# Side-chain replacements in a minibinder against a bacteriophage protein

A phenylalanine next to the N-terminus marked one end of the binding site on the target, a bacteriophage protein from Enterobacteriaceae. From this aromatic residue, the site extended over a helix and several strands bearing both nonpolar and charged side chains. All structures and binding effects were computational predictions, with no experimental measurement behind them.

Target sequence: MFKLSESQLNRMFKSAPVFVVEGGKSIRAYHEITTTDEQGVMTETEFLFCREGDLKQGDIVIVENQRFKVQYIKRNGDNTSDCFITLAGGAHARYR

Starting binder sequence: SKNGYKMKVFVIIKPADKSIKRPYQILIWLNGDGTIAGEKILVPESEEALAEKIIEAVRKSAGAKSGEEAERIILSLLTEEERKRVLVIAVEDN

The 94-residue binder met the target mainly through its strands and loops. Each candidate was made from, and compared with, the parent sequence, meaning the best design up to that point.

## 1. Candidate Y5V

Y5V outperformed the starting design in silico and was carried forward. Tyrosine at this loop position had made no steady target contact, whereas valine lay against target Phe2. The benefit may have come from that contact or simply from removing the bulky tyrosine.

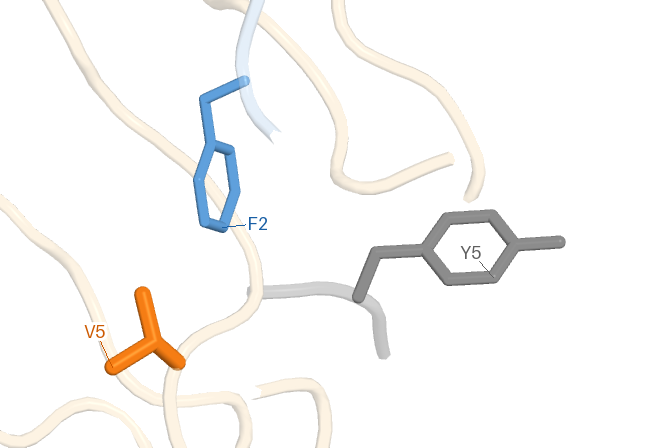
Y5V beside target Phe2, with the old binder overlaid on the new pose, the old side chain gray, the new one orange and the target blue. Each close-up shows one of several predicted models, with close polar atoms joined by dashes; the text follows the consensus of the predictions, so the two can differ.

## 2. Candidate K40R

K40R outperformed the parent sequence in silico and was kept. On strand 3, arginine preserved lysine's salt bridge to target Asp82 and added packing against target Phe47. Its flat guanidinium group probably suited a site where a carboxylate adjoined an aromatic ring.

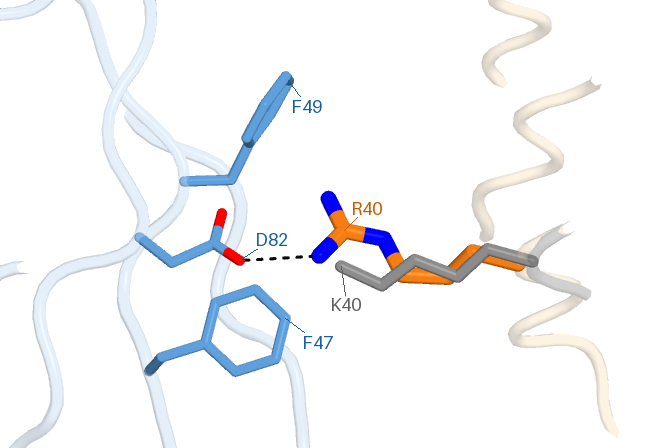
K40R with target Phe47, Phe49 and Asp82.

## 3. Candidate D93I

D93I underperformed by a wide margin in silico. In the binder's C-terminal loop, Asp93 had hydrogen-bonded to the backbone of target Met1 and rested against target Phe2. With isoleucine, the binder could not be placed reliably, an effect those contacts alone did not explain.

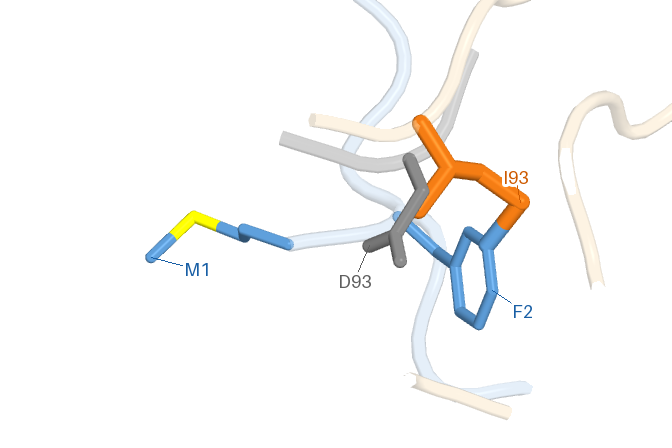
D93I with target Met1 and Phe2.

## 4. Candidate F10W

In silico, F10W greatly underperformed the parent sequence. Phe10, on strand 1, had nestled among target Leu4, Met12 and Phe49, and tryptophan left no dependable model of the complex. The larger indole ring was probably too much for this hydrophobic patch.

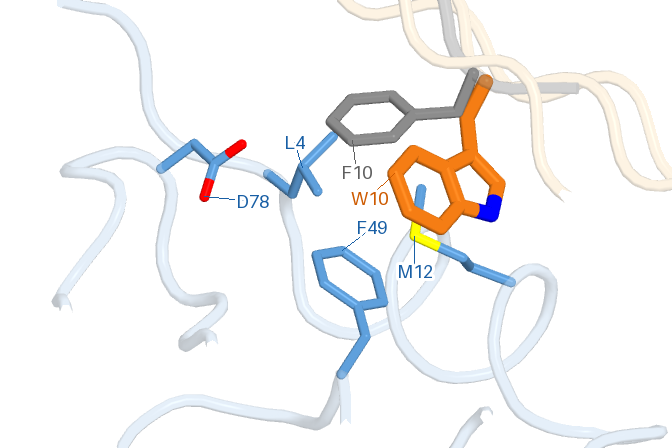
F10W with target Leu4, Met12, Phe49 and Asp78.

## 5. Candidate L87F

The L87F replacement underperformed severely in silico. Leu87, on strand 4, had packed against target Met12, but phenylalanine only grazed target Ser15, and the binder shifted. Despite some new contacts, binder Phe10 lost target Leu4, binder Pro23 lost target Pro17, and binder Arg22 lost its hydrogen bond to the target His31 backbone. The ring apparently did not fit where leucine had.

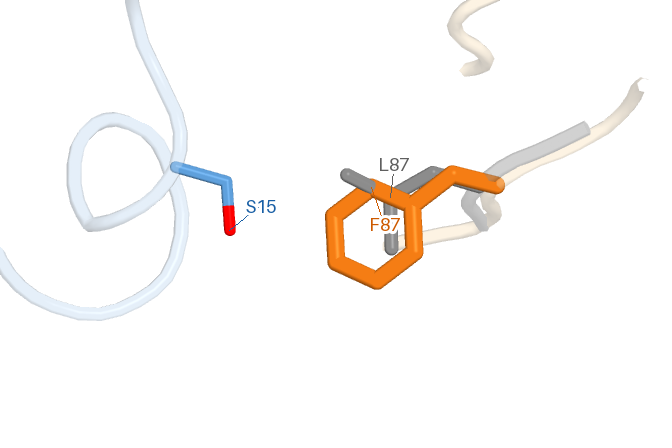
L87F near target Ser15, with the old binder overlaid on the new pose.

## 6. Candidate D93W with N94V

Together, D93W and N94V heavily underperformed the parent sequence in silico. Both original loop residues had hydrogen-bonded to the backbone of target Met1, Asn94 through its own backbone. With two hydrophobic residues ending the chain, no reliable binding arrangement emerged, and neither replacement could be blamed individually.

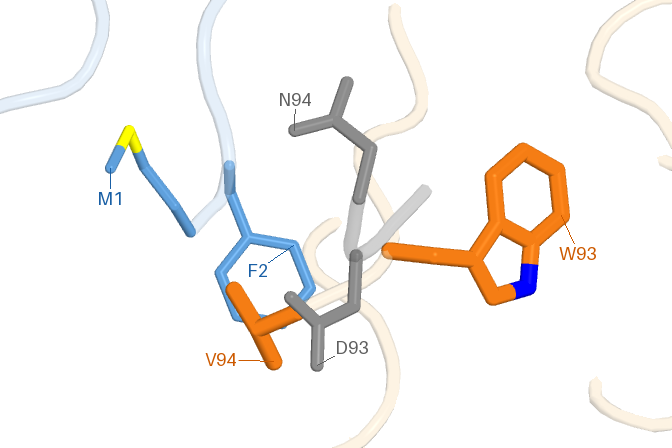
D93W and N94V with target Met1 and Phe2, overlaid on the parent pose.

## 7. Candidate D93E

D93E roughly matched the parent sequence in silico and was not adopted. Glutamate stayed against target Phe2 but gave up the hydrogen bond to target Met1, suggesting that this bond was dispensable.

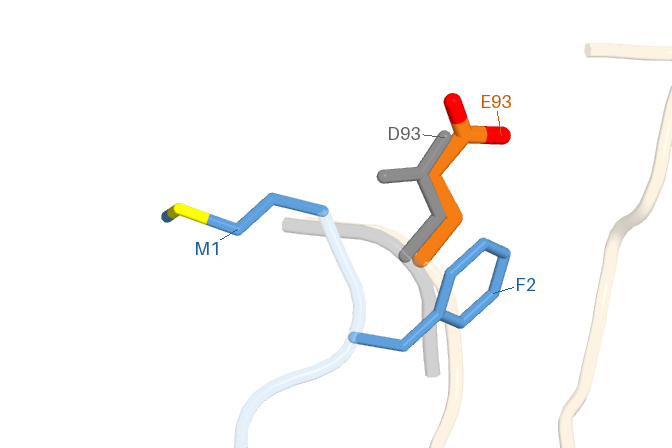
D93E with target Met1 and Phe2.

## 8. Candidate F10S with R22M

The pairing of F10S and R22M underperformed sharply in silico. Serine removed the ring that had contacted target Leu4, Met12 and Phe49. Methionine could not reproduce the links from binder loop residue Arg22 to the target, a hydrogen bond to the His31 backbone and a salt bridge to Glu32. The binder's placement became uncertain, and the two effects could not be separated.

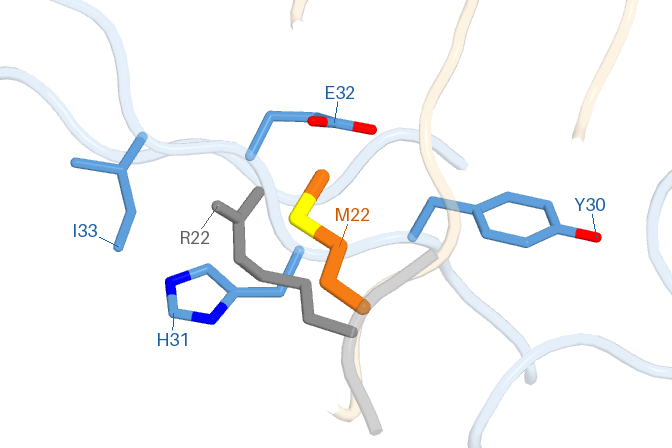
R22M with target Tyr30, His31, Glu32 and Ile33, overlaid on the parent pose.

## 9. Candidate D93R

D93R performed on a par with the parent sequence in silico and was set aside. Like glutamate, arginine retained only the packing against target Phe2. Tolerance of either charge implied that electrostatics mattered little at this loop position.

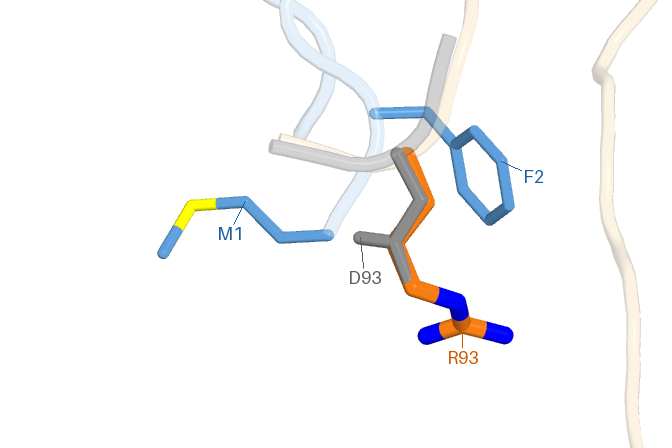
D93R with target Met1 and Phe2.

## 10. Candidate K6T with V91A

Combining K6T and V91A gave a candidate that underperformed in silico. On strand 4, Val91 had touched target Phe2, Lys3 and Leu4, while alanine reached only Leu4. Binder Thr6, on strand 1, packed against target Phe2, which lysine had merely brushed, but binder Val5 lost that ring. Reduced packing at position 91 was a plausible cause, although it was not isolated.

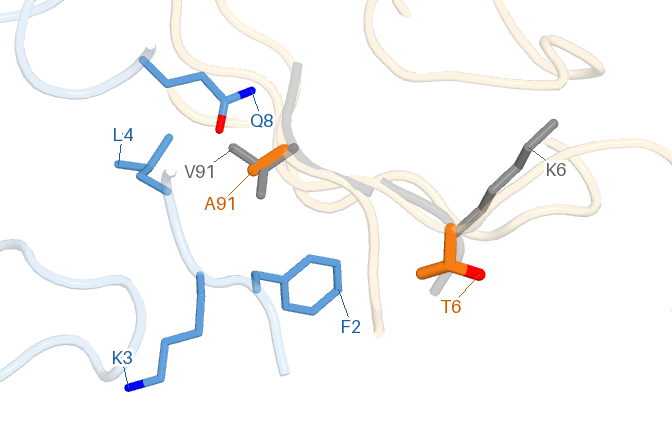
V91A and K6T with target Phe2, Lys3, Leu4 and Gln8.

## 11. Candidate R40N with D93I

R40N with D93I greatly underperformed in silico. Short, neutral asparagine could not replace the salt bridge from Arg40 to target Asp82, and the complex was no longer modelled with confidence. Because D93I alone had also fared very poorly, the result said little about position 40.

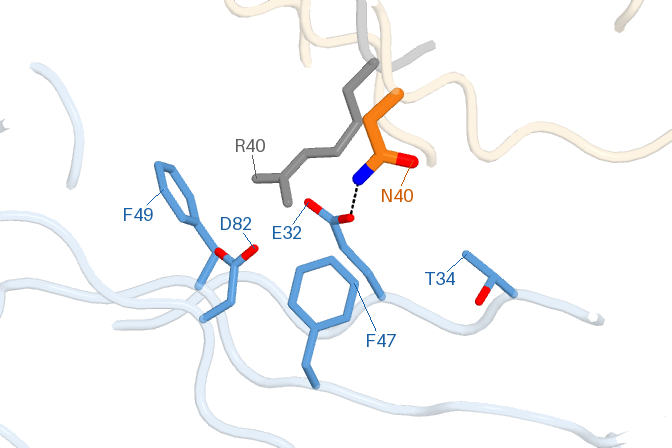
R40N with target Glu32, Thr34, Phe47, Phe49 and Asp82.

## 12. Candidate I89W

With I89W, the binder underperformed drastically in silico. Ile89, on strand 4, had fitted against Gln8, Arg11 and Met12 of the target helix. Tryptophan yielded no trustworthy pose, probably because its bulk kept strand and helix apart.

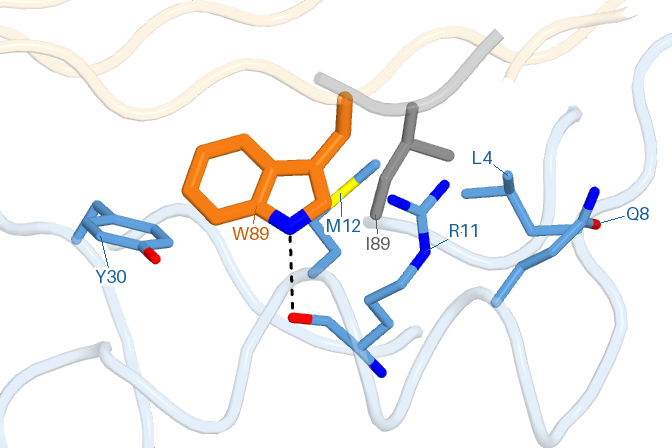
I89W with target Leu4, Gln8, Arg11, Met12 and Tyr30.

## 13. Candidate I12M

I12M was about level with the parent sequence in silico and was not kept. Isoleucine on strand 1 had contacted target Tyr30, and the longer methionine also reached target Met12 and Phe49. Binder Gln25, however, lost its hydrogen bond to target Glu32, perhaps offsetting the added packing.

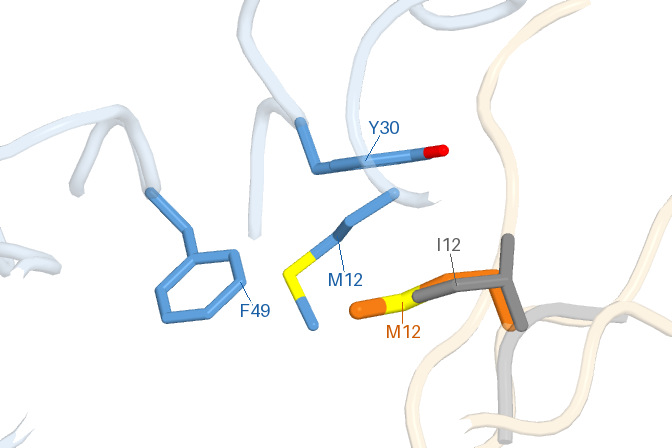
Binder replacement I12M with target Met12, Tyr30 and Phe49.

## 14. Candidate I89M

I89M underperformed by a large margin in silico. Methionine touched the same target helix residues as isoleucine, but the backbone hydrogen bond from neighboring binder Ala90 to target Gln8 disappeared. The compact, β-branched isoleucine may have held strand 4 in position for that bond.

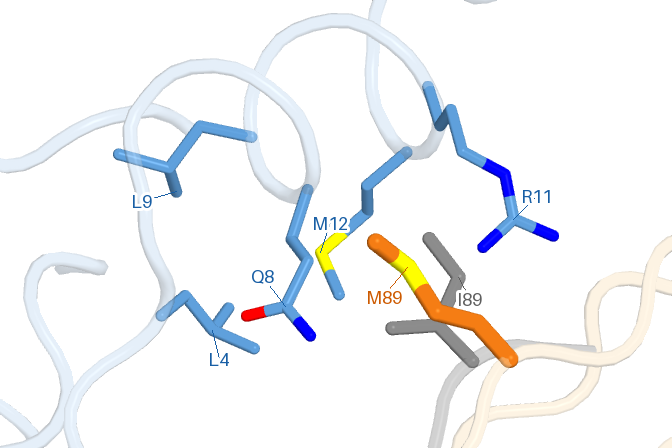
I89M with target Leu4, Gln8, Leu9, Arg11 and Met12.

## 15. Candidate V5M

V5M made little difference in silico, so valine stayed. Methionine in this loop had no persistent target contact, while binder Lys6 took up packing against target Phe2. Direct contact from position 5 therefore seemed optional, and the earlier gain may have owed more to losing tyrosine.

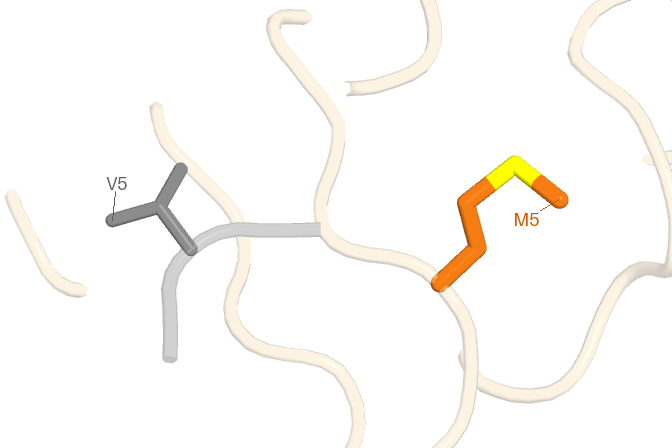
V5M with the old binder overlaid on the new pose and no target residue near enough to draw.

## 16. Candidate K6T with D93P

K6T and D93P together outperformed the parent sequence in silico, and both were carried forward. Thr6 only skimmed target Phe2, as lysine had. Pro93 kept the Phe2 packing without the hydrogen bond to target Met1, and binder Asn94 newly packed against target Lys3 and hydrogen-bonded to its backbone. Proline may have stiffened the tail in a useful shape, but the gain could be credited only to the pair.

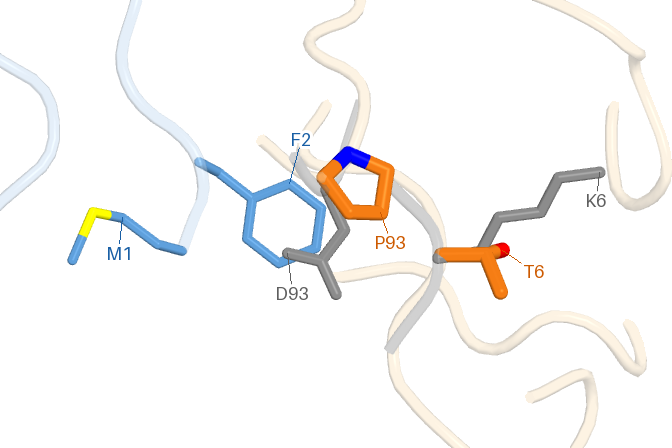
D93P and K6T with target Met1 and Phe2.

## 17. Candidate V91H

In silico, V91H underperformed severely. Histidine still contacted target Phe2 and Leu4, but binder Ala90 lost its backbone hydrogen bond to target Gln8. As with I89M, replacing a β-branched neighbor appeared to disturb the seating of strand 4.

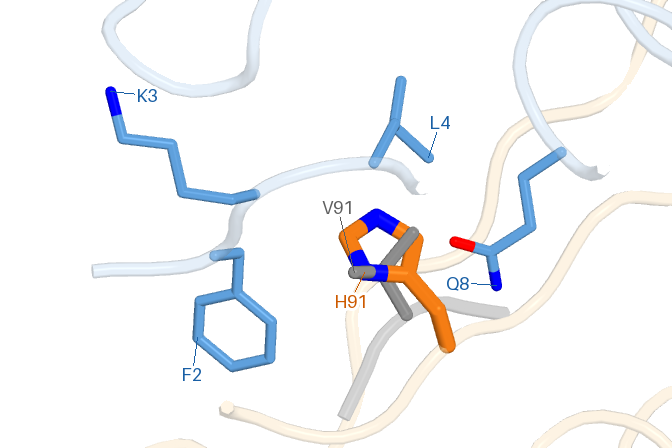
V91H with target Phe2, Lys3, Leu4 and Gln8.

## 18. Candidate L42N

L42N was comparable to the parent sequence in silico and was not retained. Leucine on strand 3 had rested against target Glu32 and Thr34, whereas asparagine hydrogen-bonded to the target Ile33 backbone. Binder Arg22 and Gln25 traded their polar links to target Glu32 for packing against target Ile33 and Phe49, respectively. These exchanges apparently balanced out.

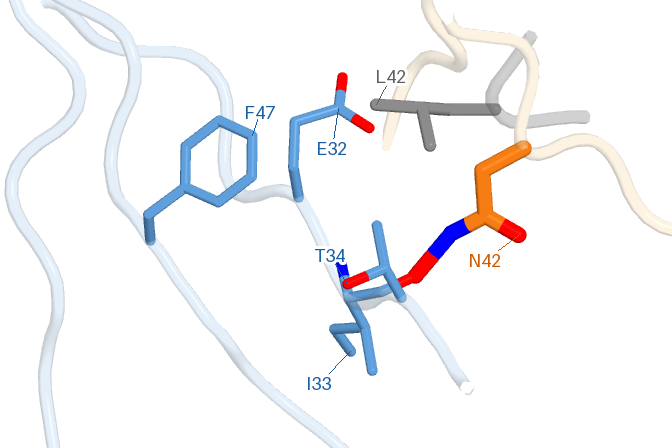
L42N with target Glu32, Ile33, Thr34 and Phe47.

## 19. Candidate R40L

R40L underperformed the parent sequence in silico. Leucine kept neither the salt bridge to target Asp82 nor the packing against target Phe47, and binder Gln25 lost its hydrogen bond to target Glu32. This position seemed to need reach and positive charge, which leucine lacked.

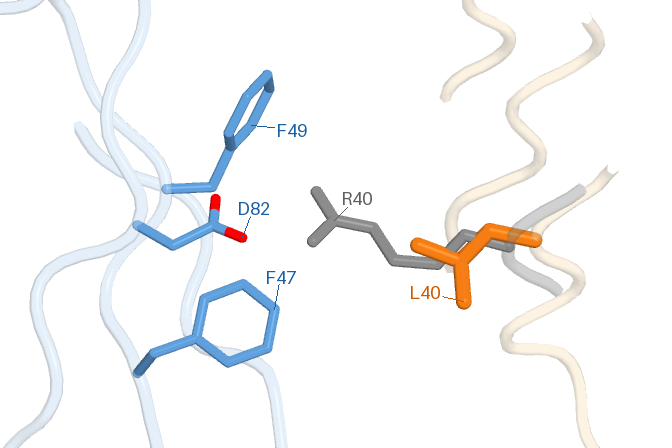
R40L with target Phe47, Phe49 and Asp82.

## The final design and the target's preferences

The best design was candidate 16, carrying Y5V, K40R, K6T and D93P. It far outperformed the starting design in silico, and its interface was predicted with confidence.

Final binder sequence: SKNGVTMKVFVIIKPADKSIKRPYQILIWLNGDGTIAGERILVPESEEALAEKIIEAVRKSAGAKSGEEAERIILSLLTEEERKRVLVIAVEPN

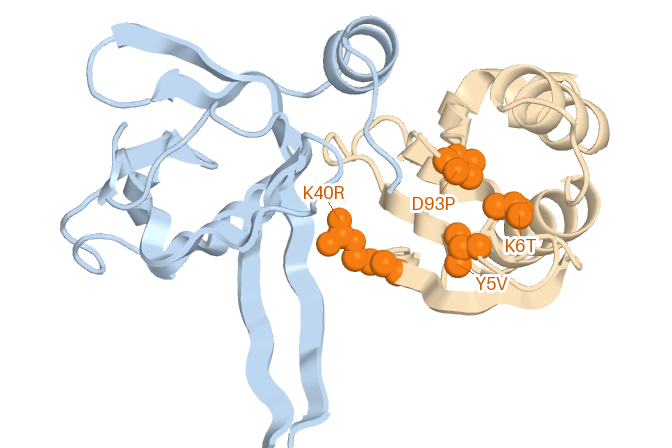
The final complex, with the target pale blue, the binder pale orange and side chains that differ from the start as orange spheres.

The predictions favored a closely fitted hydrophobic center: binder Phe10 against target Leu4, Met12 and Phe49, and binder Leu87 against target Met12. They also favored β-branched Ile89 and Val91 on the binder, flanking the backbone hydrogen bond from Ala90 to target Gln8.

Around this center, the models preferred arginine at binder position 40, where it met both target Asp82 and Phe47. The final design also kept salt bridges from binder Lys8, Arg22 and Glu71 to target Asp78, Glu32 and Arg11, respectively, although none of these positions was varied alone. Near target Phe2, binder position 5 did better with valine or methionine than with tyrosine, and position 93 accepted either charge, or proline alongside Thr6. Binder positions 12 and 42 tolerated methionine and asparagine, respectively.

The predictions argued against larger aromatic side chains at binder positions 10, 87 and 89, leucine at 40, isoleucine at 93, and replacements at 89 or 91 that cost strand 4 its hydrogen bond to target Gln8.